# Minibinder design against a bacterial Roadblock/LC7 domain-containing protein

Target sequence: MNKGGMVIPEEGFSEINEVLDNLLERSSSECAFLVDKSGQLISMRGDMDKVDSAAFASLSAGNFAATSELAKLIGEEEFSVLFHEGDTESIHISIVARNIIMVIVFRTDETSLGLVRLEMKKTIKELIKLFKDLNEKSKKEKGKKQFNDSFTKSLDDEIDNLFKDKG

Starting binder sequence: SSLDEILQVVLDRVLGELEEEESREFARREHAEFAARVYELAASLGGYDPSDEEFQREFYRLLREFLAKVEEFADEVDIERMLNN

Predicted starting complex, target first:
């Protein structure tokens, strides 16, 4: 179902998936999920048979929402990182953007939390840049860009004329 | 033109660039704070004088701060909409 507005081209999803694949390889992790905070799965990579992806996305978003309420009790708006350690499987959740989280599942006998956190940080920066680039490309294809030089110059000129006119 | 008229032109131009209602709502709130700071600026300089170079320079500085805040928020909203389709 399309909501109207901007839609990611198929090349954009391919780029997102490549970033996630690189994360999994560099961190020796099993799977990664990009999820919005409403529980919708944006993308997933890795061992597809590991989890029910729809259920995992929904539960991860719910987990994040619940812990955000806990954070507010101690004066934080939300926690930027959550970590759940199991006997063999662990889950690391990080904020990527205002309403987007990234979830990675890894085994403690195949990698370390330190390596996973390092690669997650690098990947978050890559994703933010990629999202901005995709957004800019989409706006250029529509012939519209937020507050570009043309807009700014036009606005400044209009204001200057109003300053001179006084009436 | 009155200062109110100039501030309204700024708001109208900014709202015209924004497609998402959430971004427009944010812009309206930020514009109210921008407007308040512009009136404080005018008062600090002895009243509104559109030919005053210091007023113009500070007005444009405040305008750039306002535009930057709105742009950052709007980009976040646009990215979220892009990713959720």
């Amino acid at each position: 179902m399309n909501k109207g507005g901007m839609v990611i081209p198929e090349e954009g999803f391919s780029e997102i998936n490549e970033v996630l694949d690189n994360l999994l390889e560099r961190s020796s992790s099993e799977c990664a999920f990009l999820v919005d905070k409403s529980g919708q799965l944006i993308s997933m990579r890795g061992d597809m048979d590991k989890v029910d992806s729809a259920a995992f996305a929904s539960l991860s978003a719910g987990n994040f929402a619940a812990t955000s309420e806990l954070a507010k009790l101690i004066g934080e708006e939300e926690f930027s990182v959550l970590f759940h350690e199991g006997d063999t499987e662990s889950i690391h959740i990080s904020i990527v953007a205002r309403n987007i989280i990234m979830v990675i599942v890894f085994r403690t006998d195949e990698t370390s939390l330190g390596l996973v956190r390092l690669e997650m940080k690098k990947t978050i920066k890559e994703l933010i840049k990629l999202f901005k680039d995709l957004n800019e490309k989409s706006k250029k294809e529509k012939g519209k860009k937020q507050f570009n030089d043309s807009f700014t110059k036009s606005l400044d000129d209009e204001i200057d004329n109003l300053f001179k006119d006084k009436g | 033109s009155s200062l109110d008229e100039i501030l309204q032109v700024v708001l109208d131009r900014v709202l015209g660039e924004l497609e998402e209602e959430e971004s427009r709502e944010f812009a309206r709130r930020e514009h109210a704070e921008f407007a308040a700071r512009v009136y404080e600026l005018a008062a600090s300089l002895g009243g509104y004088d559109p030919s005053d170079e210091e007023f113009q320079r500070e007005f444009y500085r405040l305008l750039r701060e306002f535009l930057a805040k709105v742009e950052e928020f709007a980009d976040e909203v646009d990215i979220e909409r892009m990713l959720n389709n």

All structures and binding outcomes here are computer predictions, with designs compared by a model's rating of the interface and not by experiment.

## The end of helix 3 and the middle of helix 1

Trial 1 substitutes E to I at position 76 of the binder, and predicted binding is about the same as for the starting design. E76 lies in helix 3 and only grazes the target's R98, as does the isoleucine that replaces it. Exchanging an acid for a hydrophobic side chain beside an arginine could be costly, but this residue seems too peripheral for its chemistry to count. The starting design remains the reference, meaning the best design so far, on which the next substitution is made.

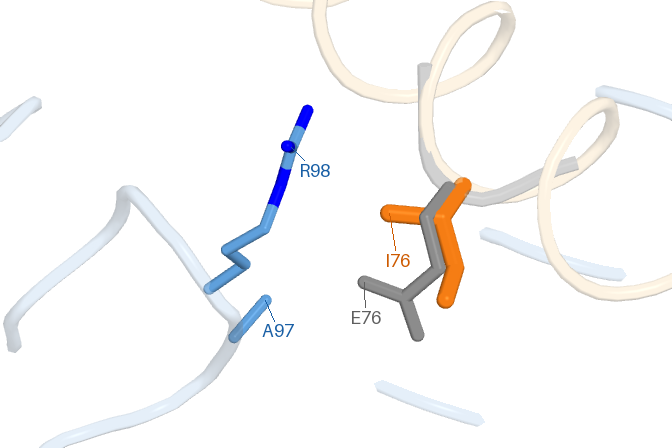
E to I at position 76 beside target A97 and R98, with the old side chain in gray, the new one in orange and the target's residues in blue. Each close-up shows one of several predicted models, with close polar atoms joined by dashes; some don't hold up in repeat predictions, and the text doesn't count them.

Trial 2, N to L at position 84, gives a better predicted binder. At the end of helix 3, N84 rests against the target's D36 and forms a hydrogen bond with it. Leucine cannot make that bond, but it stays against D36 and also reaches target I42, while the neighbouring binder residue L83 loses touch with target I100. A hydrogen bond near the surface often gains little over bonding to water, so covering the nonpolar I42 is plausibly the better bargain. The design with L84 becomes the reference.

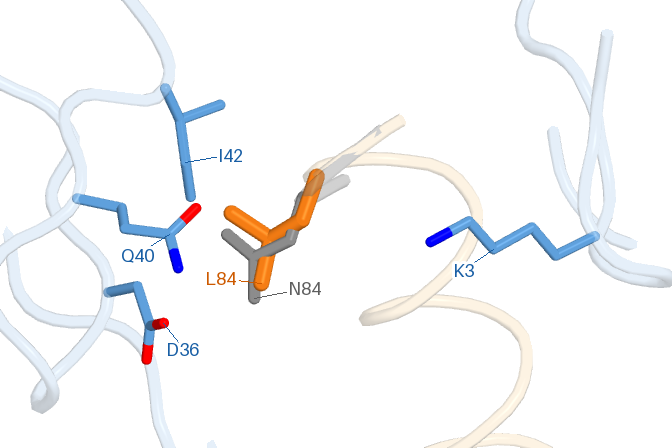
N to L at position 84, shown with target K3, D36, Q40 and I42.

In trial 3, V to I at position 14 leaves the design about as likely to bind, by the model. This helix 1 residue leans on the target's F147 whether it is valine or isoleucine. Both are branched and nonpolar, a suitable match for an aromatic ring, and the extra carbon finds no new partner. V14 is kept.

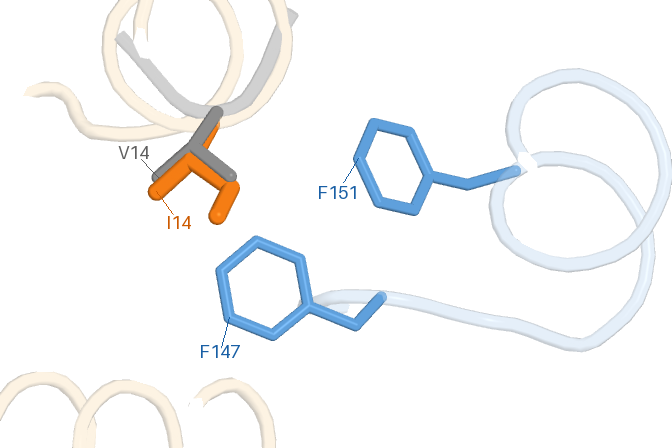
V to I at position 14, shown with target F147 and F151.

Trial 4 makes the substitution D to E at position 75, which is expected to enhance affinity. D75, in helix 3, forms a salt bridge with the target's K139. Glutamate has the same charge on a longer side chain, and it lies against target K132 instead, with no salt bridge of its own.

The contacts alone do not explain why this trade helps. Glutamate generally suits a helix better than aspartate does, and K139 still has an acidic partner in the binder's D78, so the lost bridge may be dispensable. E75 joins L84 in the new reference.

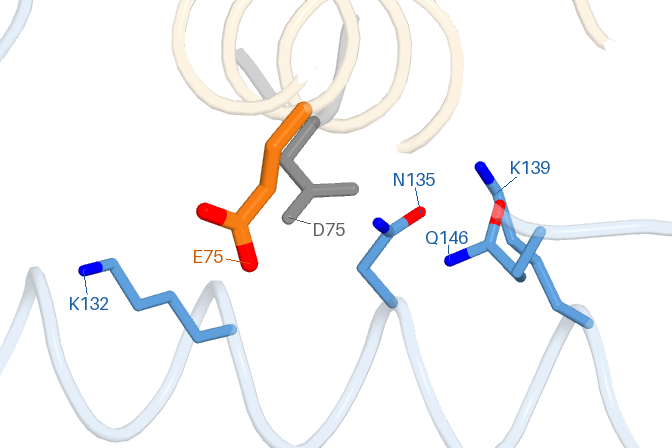
D to E at position 75, shown with target K132, N135, K139 and Q146.

## Helix 1 opposite target E158 and L162

With V to R at position 9, trial 5 is level with the reference by the score. V9, in helix 1, sits against the target's E158 and L162. Arginine preserves both contacts and adds a salt bridge to E158, and elsewhere the binder's Y60 gains a hydrogen bond to the backbone of target D160. The new charge pair may add little because the binder's R13 already pairs with E158, and because fixing a long, flexible side chain in place has a cost. The substitution is not carried forward.

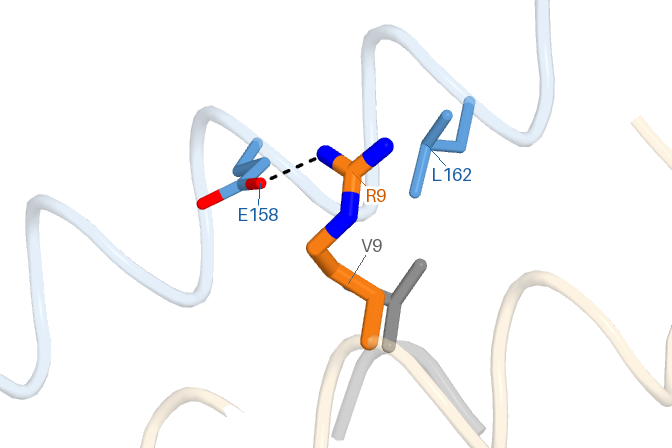
V to R at position 9, shown with target E158 and L162.

Trial 6 tries V to L at position 9, and the expected affinity hardly moves. Leucine meets the same target residues as valine, E158 and L162, while the binder's I6 picks up a contact with target I159. Valine, arginine and leucine all perform alike here, which suggests that some aliphatic surface against L162 is enough, with or without a charge at the tip. The reference retains V9.

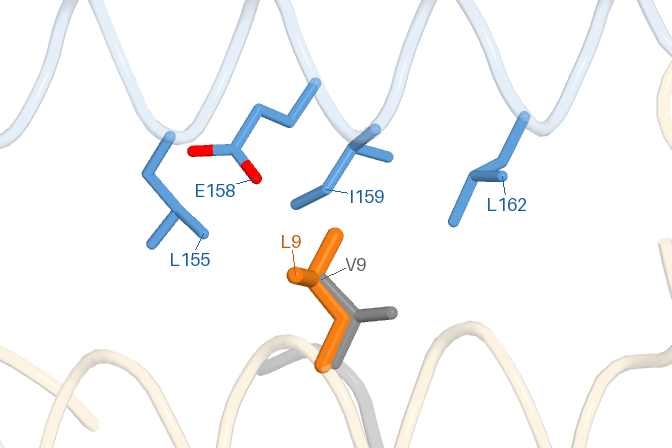
V to L at position 9, shown with target L155, E158, I159 and L162.

## The patch around target I8 and the basic residues R98 and K144

Trial 7 changes L to Y at position 83 and is far inferior by the score. L83, near the end of helix 3, nestles against the target's I8 and F131. Tyrosine gives up both and lies against target D36, I42 and I100, while the binder's L84 loses its contact with I42. Further away, the salt bridge between binder E19 and target K144 disappears.

A few contacts form elsewhere, including binder L67 with target F147 and binder M82 with target M6, but they do not make up the difference. The likely trouble is that a large, rigid ring with a polar hydroxyl cannot sit where leucine does, and so intrudes on the surface used by L84. L83 stays.

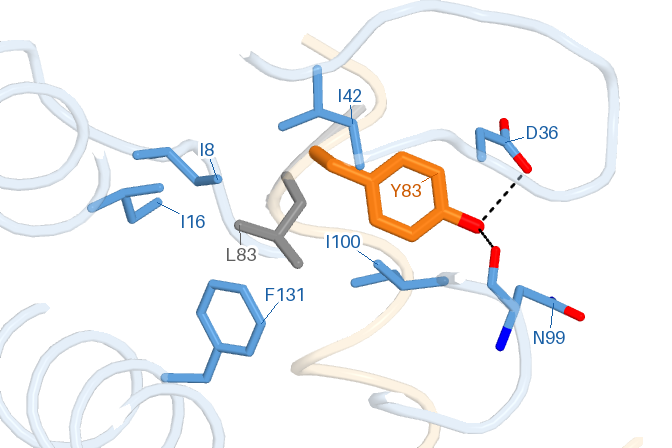
L to Y at position 83, shown with target I8, I16, D36, I42, N99, I100 and F131.

In trial 8, E to Q at position 22 makes the design much less likely to bind, by the model. E22, in helix 2, forms a salt bridge with the target's R98. Glutamine has almost the same shape but no charge, and it merely brushes target N99. The disturbance extends to helix 3: the binder's E80 loses its own salt bridge to R98 and ends up near the like-charged target D36, while binder E75 and M82 part from target K132 and V7, respectively.

It appears that E22 and E80 hold R98 together, and that neutralising E22 unsettles the whole arrangement. The reference keeps its glutamate.

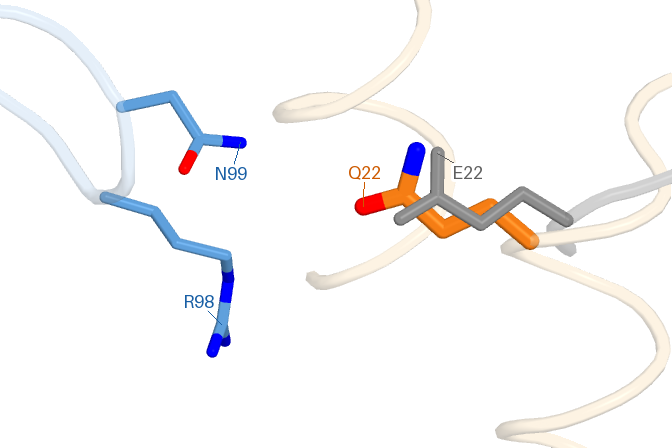
E to Q at position 22, shown with target R98 and N99.

Trial 9, A in place of E at position 19, yields a poorer predicted binder. E19 is in the loop between helices 1 and 2, where it lies along the target's K144 and forms a salt bridge with it. Alanine is short and uncharged, and makes no lasting contact with the target. The binder gains a backbone hydrogen bond from E17 to target Q146 and a contact between L67 and target F147, but its M82 loses target V7. The decline most plausibly comes from losing the tie to K144, which sits in a target loop, and E19 is retained.

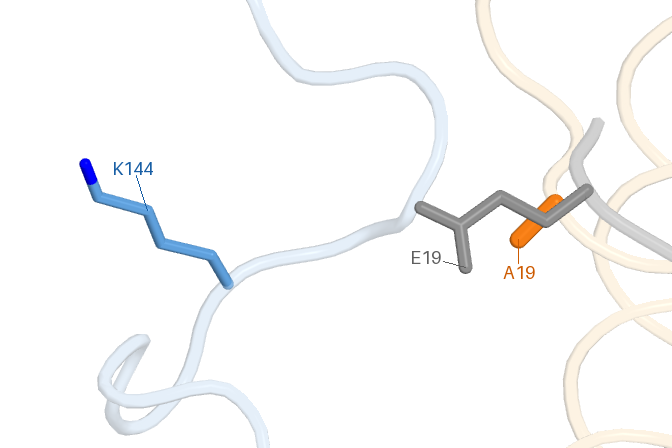
E to A at position 19, shown with target K144.

## The binder's N-terminus, helix 2 and the end of helix 3

Trial 10 substitutes S to E at position 1, with no appreciable effect on predicted affinity. The binder's first residue touches target L162 in either form. Glutamate also brings a negative charge close to target D165, which should be unfavourable, but a residue at a chain end is usually mobile and well screened by water. That may be why the repulsion goes unpunished. S1 remains in the reference.

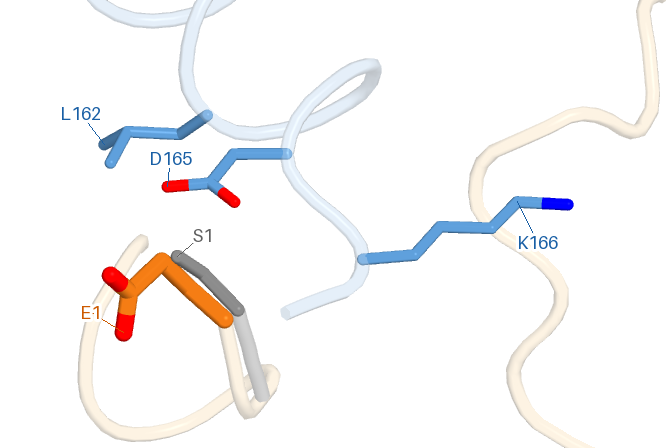
S to E at position 1, shown with target L162, D165 and K166.

The substitution in trial 11, E to V at position 22, is expected to reduce affinity. Valine cannot replace the salt bridge to target R98 and has no stable contact with the target at all. As with glutamine, the binder's E80 also loses its bridge to R98, and here binder D78 and M82 no longer rest on target K139 and V7, respectively.

A polar and a nonpolar replacement thus break the same charge pairs, which points to the negative charge as the important feature of position 22. The contacts do not clearly show why valine costs less than glutamine, although the close approach of binder E80 to target D36 appears only with glutamine. E22 stays in place.

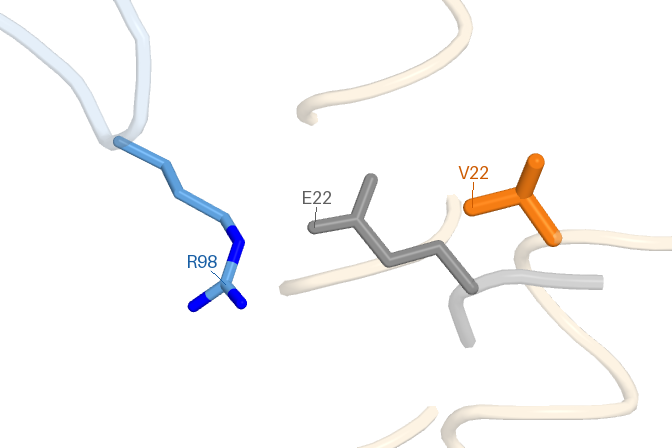
E to V at position 22, shown with target R98.

Trial 12 introduces L to F at position 83, and the result is a much poorer predicted binder. Phenylalanine keeps leucine's contacts with target I8 and F131 and extends to I16, I42 and I100, an attractive set of hydrophobic partners. Next to it, however, the binder's L84 loses both target D36 and I42.

Phenylalanine has no hydroxyl, so polarity cannot be the shared problem with tyrosine. Both rings reach I42 and both cost L84 its contact there, suggesting that aromatic bulk crowds this corner of the interface. One residue can touch more of the target while the design as a whole fits less well. The reference keeps L83.

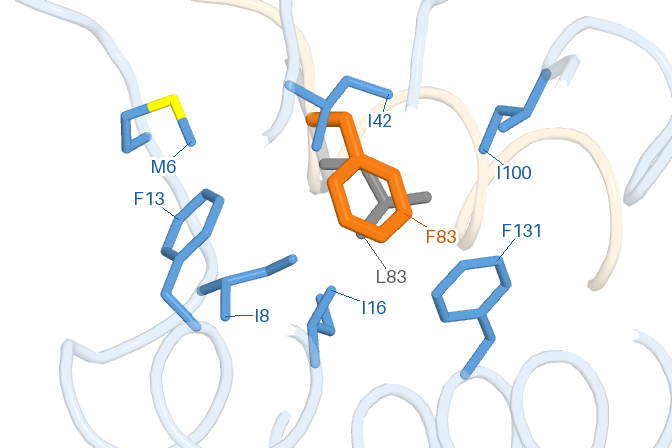
L to F at position 83, shown with target M6, I8, F13, I16, I42, I100 and F131.

## Around target F163, F147 and K144

In trial 13, Y to F at position 48 produces a design that is neither superior nor inferior by the score. Y48 is a binder loop residue with only a glancing contact to target F163, and phenylalanine has no persistent contact with the target. The hydroxyl seems to contribute little to the interface. Binder L67 gains a contact with target F147, but this also appears in several poorer designs and is no guide to the outcome. Y48 is left as it is.

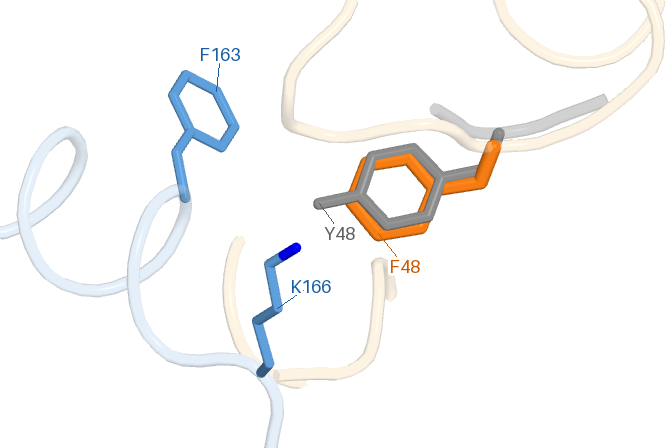
Y to F at position 48, shown with target F163 and K166.

Trial 14, E to F at position 71, is a comparable predicted binder to the reference. E71, in helix 3, lies against the target's F147, and phenylalanine touches both F147 and F151. An aromatic ring is a natural partner for these residues, and the contacts do not reveal why it brings no gain. Possibly the binder's helix 1, which already meets both rings, leaves little surface to bury. The substitution is not adopted.

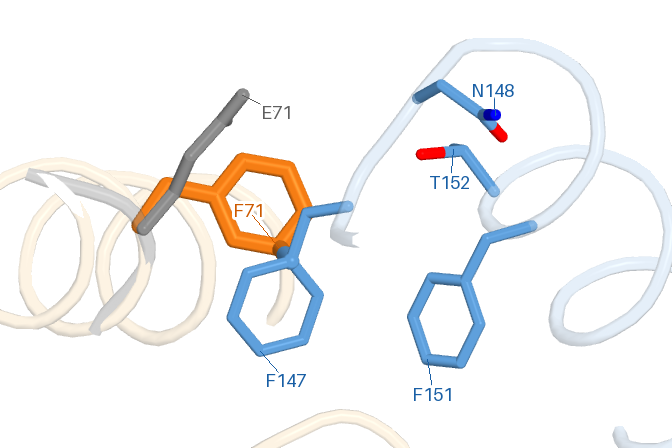
E to F at position 71, shown with target F147, N148, F151 and T152.

Trial 15 makes the change E to D at position 19, and the modelled likelihood of binding is essentially unchanged. Although shorter, aspartate still lies against target K144 and forms the salt bridge. Set beside the alanine result, this suggests that the position needs an acid within reach of the lysine, and that either length will serve. The reference keeps E19.

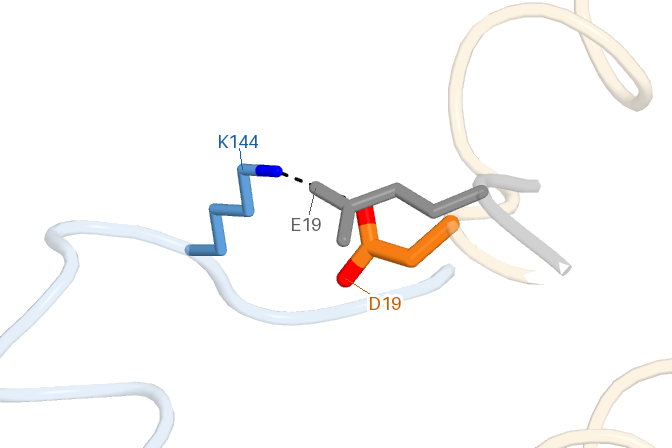
E to D at position 19, shown with target K144.

## The complex and the target's preferences

The best design overall is the reference from trial 4, carrying N to L at position 84 and D to E at position 75. It is a far better predicted binder than the starting design, and the model is confident in its interface.

Final binder sequence: SSLDEILQVVLDRVLGELEEEESREFARREHAEFAARVYELAASLGGYDPSDEEFQREFYRLLREFLAKVEEFAEEVDIERMLLN

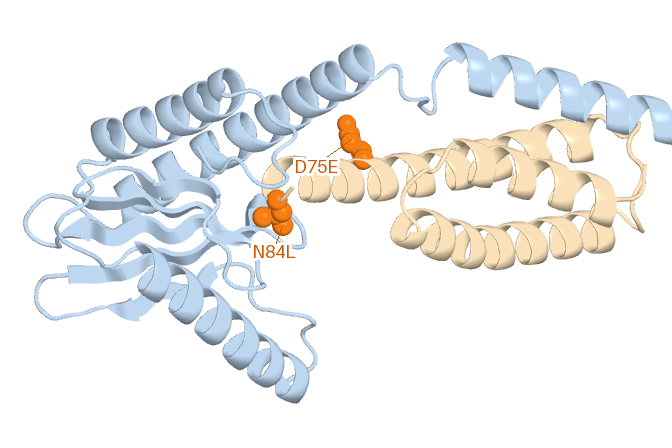
The whole final complex, with the target in pale blue, the binder in pale orange and the side chains that differ from the start as orange spheres.

The predictions favour nonpolar side chains of moderate size at the end of the binder's helix 3. Leucine at position 83 suits target I8 and F131, and leucine at position 84 does better than asparagine against target D36 and I42. They also favour well-placed acids: glutamate at position 22, working with binder E80 on target R98, and either glutamate or aspartate at position 19 for target K144. At position 75, beside target K132, glutamate is preferred to aspartate.

The target's F147, F151, L155, I159, L162 and F163 form a further hydrophobic surface, covered by binder residues that include I6, V10, V14, F55, F59, Y60, L63 and V70. Most of these are not varied, so their importance is inferred from the modelled structure alone. Binder positions 1, 9, 14, 48, 71 and 76 accept the substitutions tried without a predicted gain, even where a new salt bridge or aromatic contact forms. What the predictions argue against is an aromatic ring at position 83 and an uncharged residue at position 19 or 22.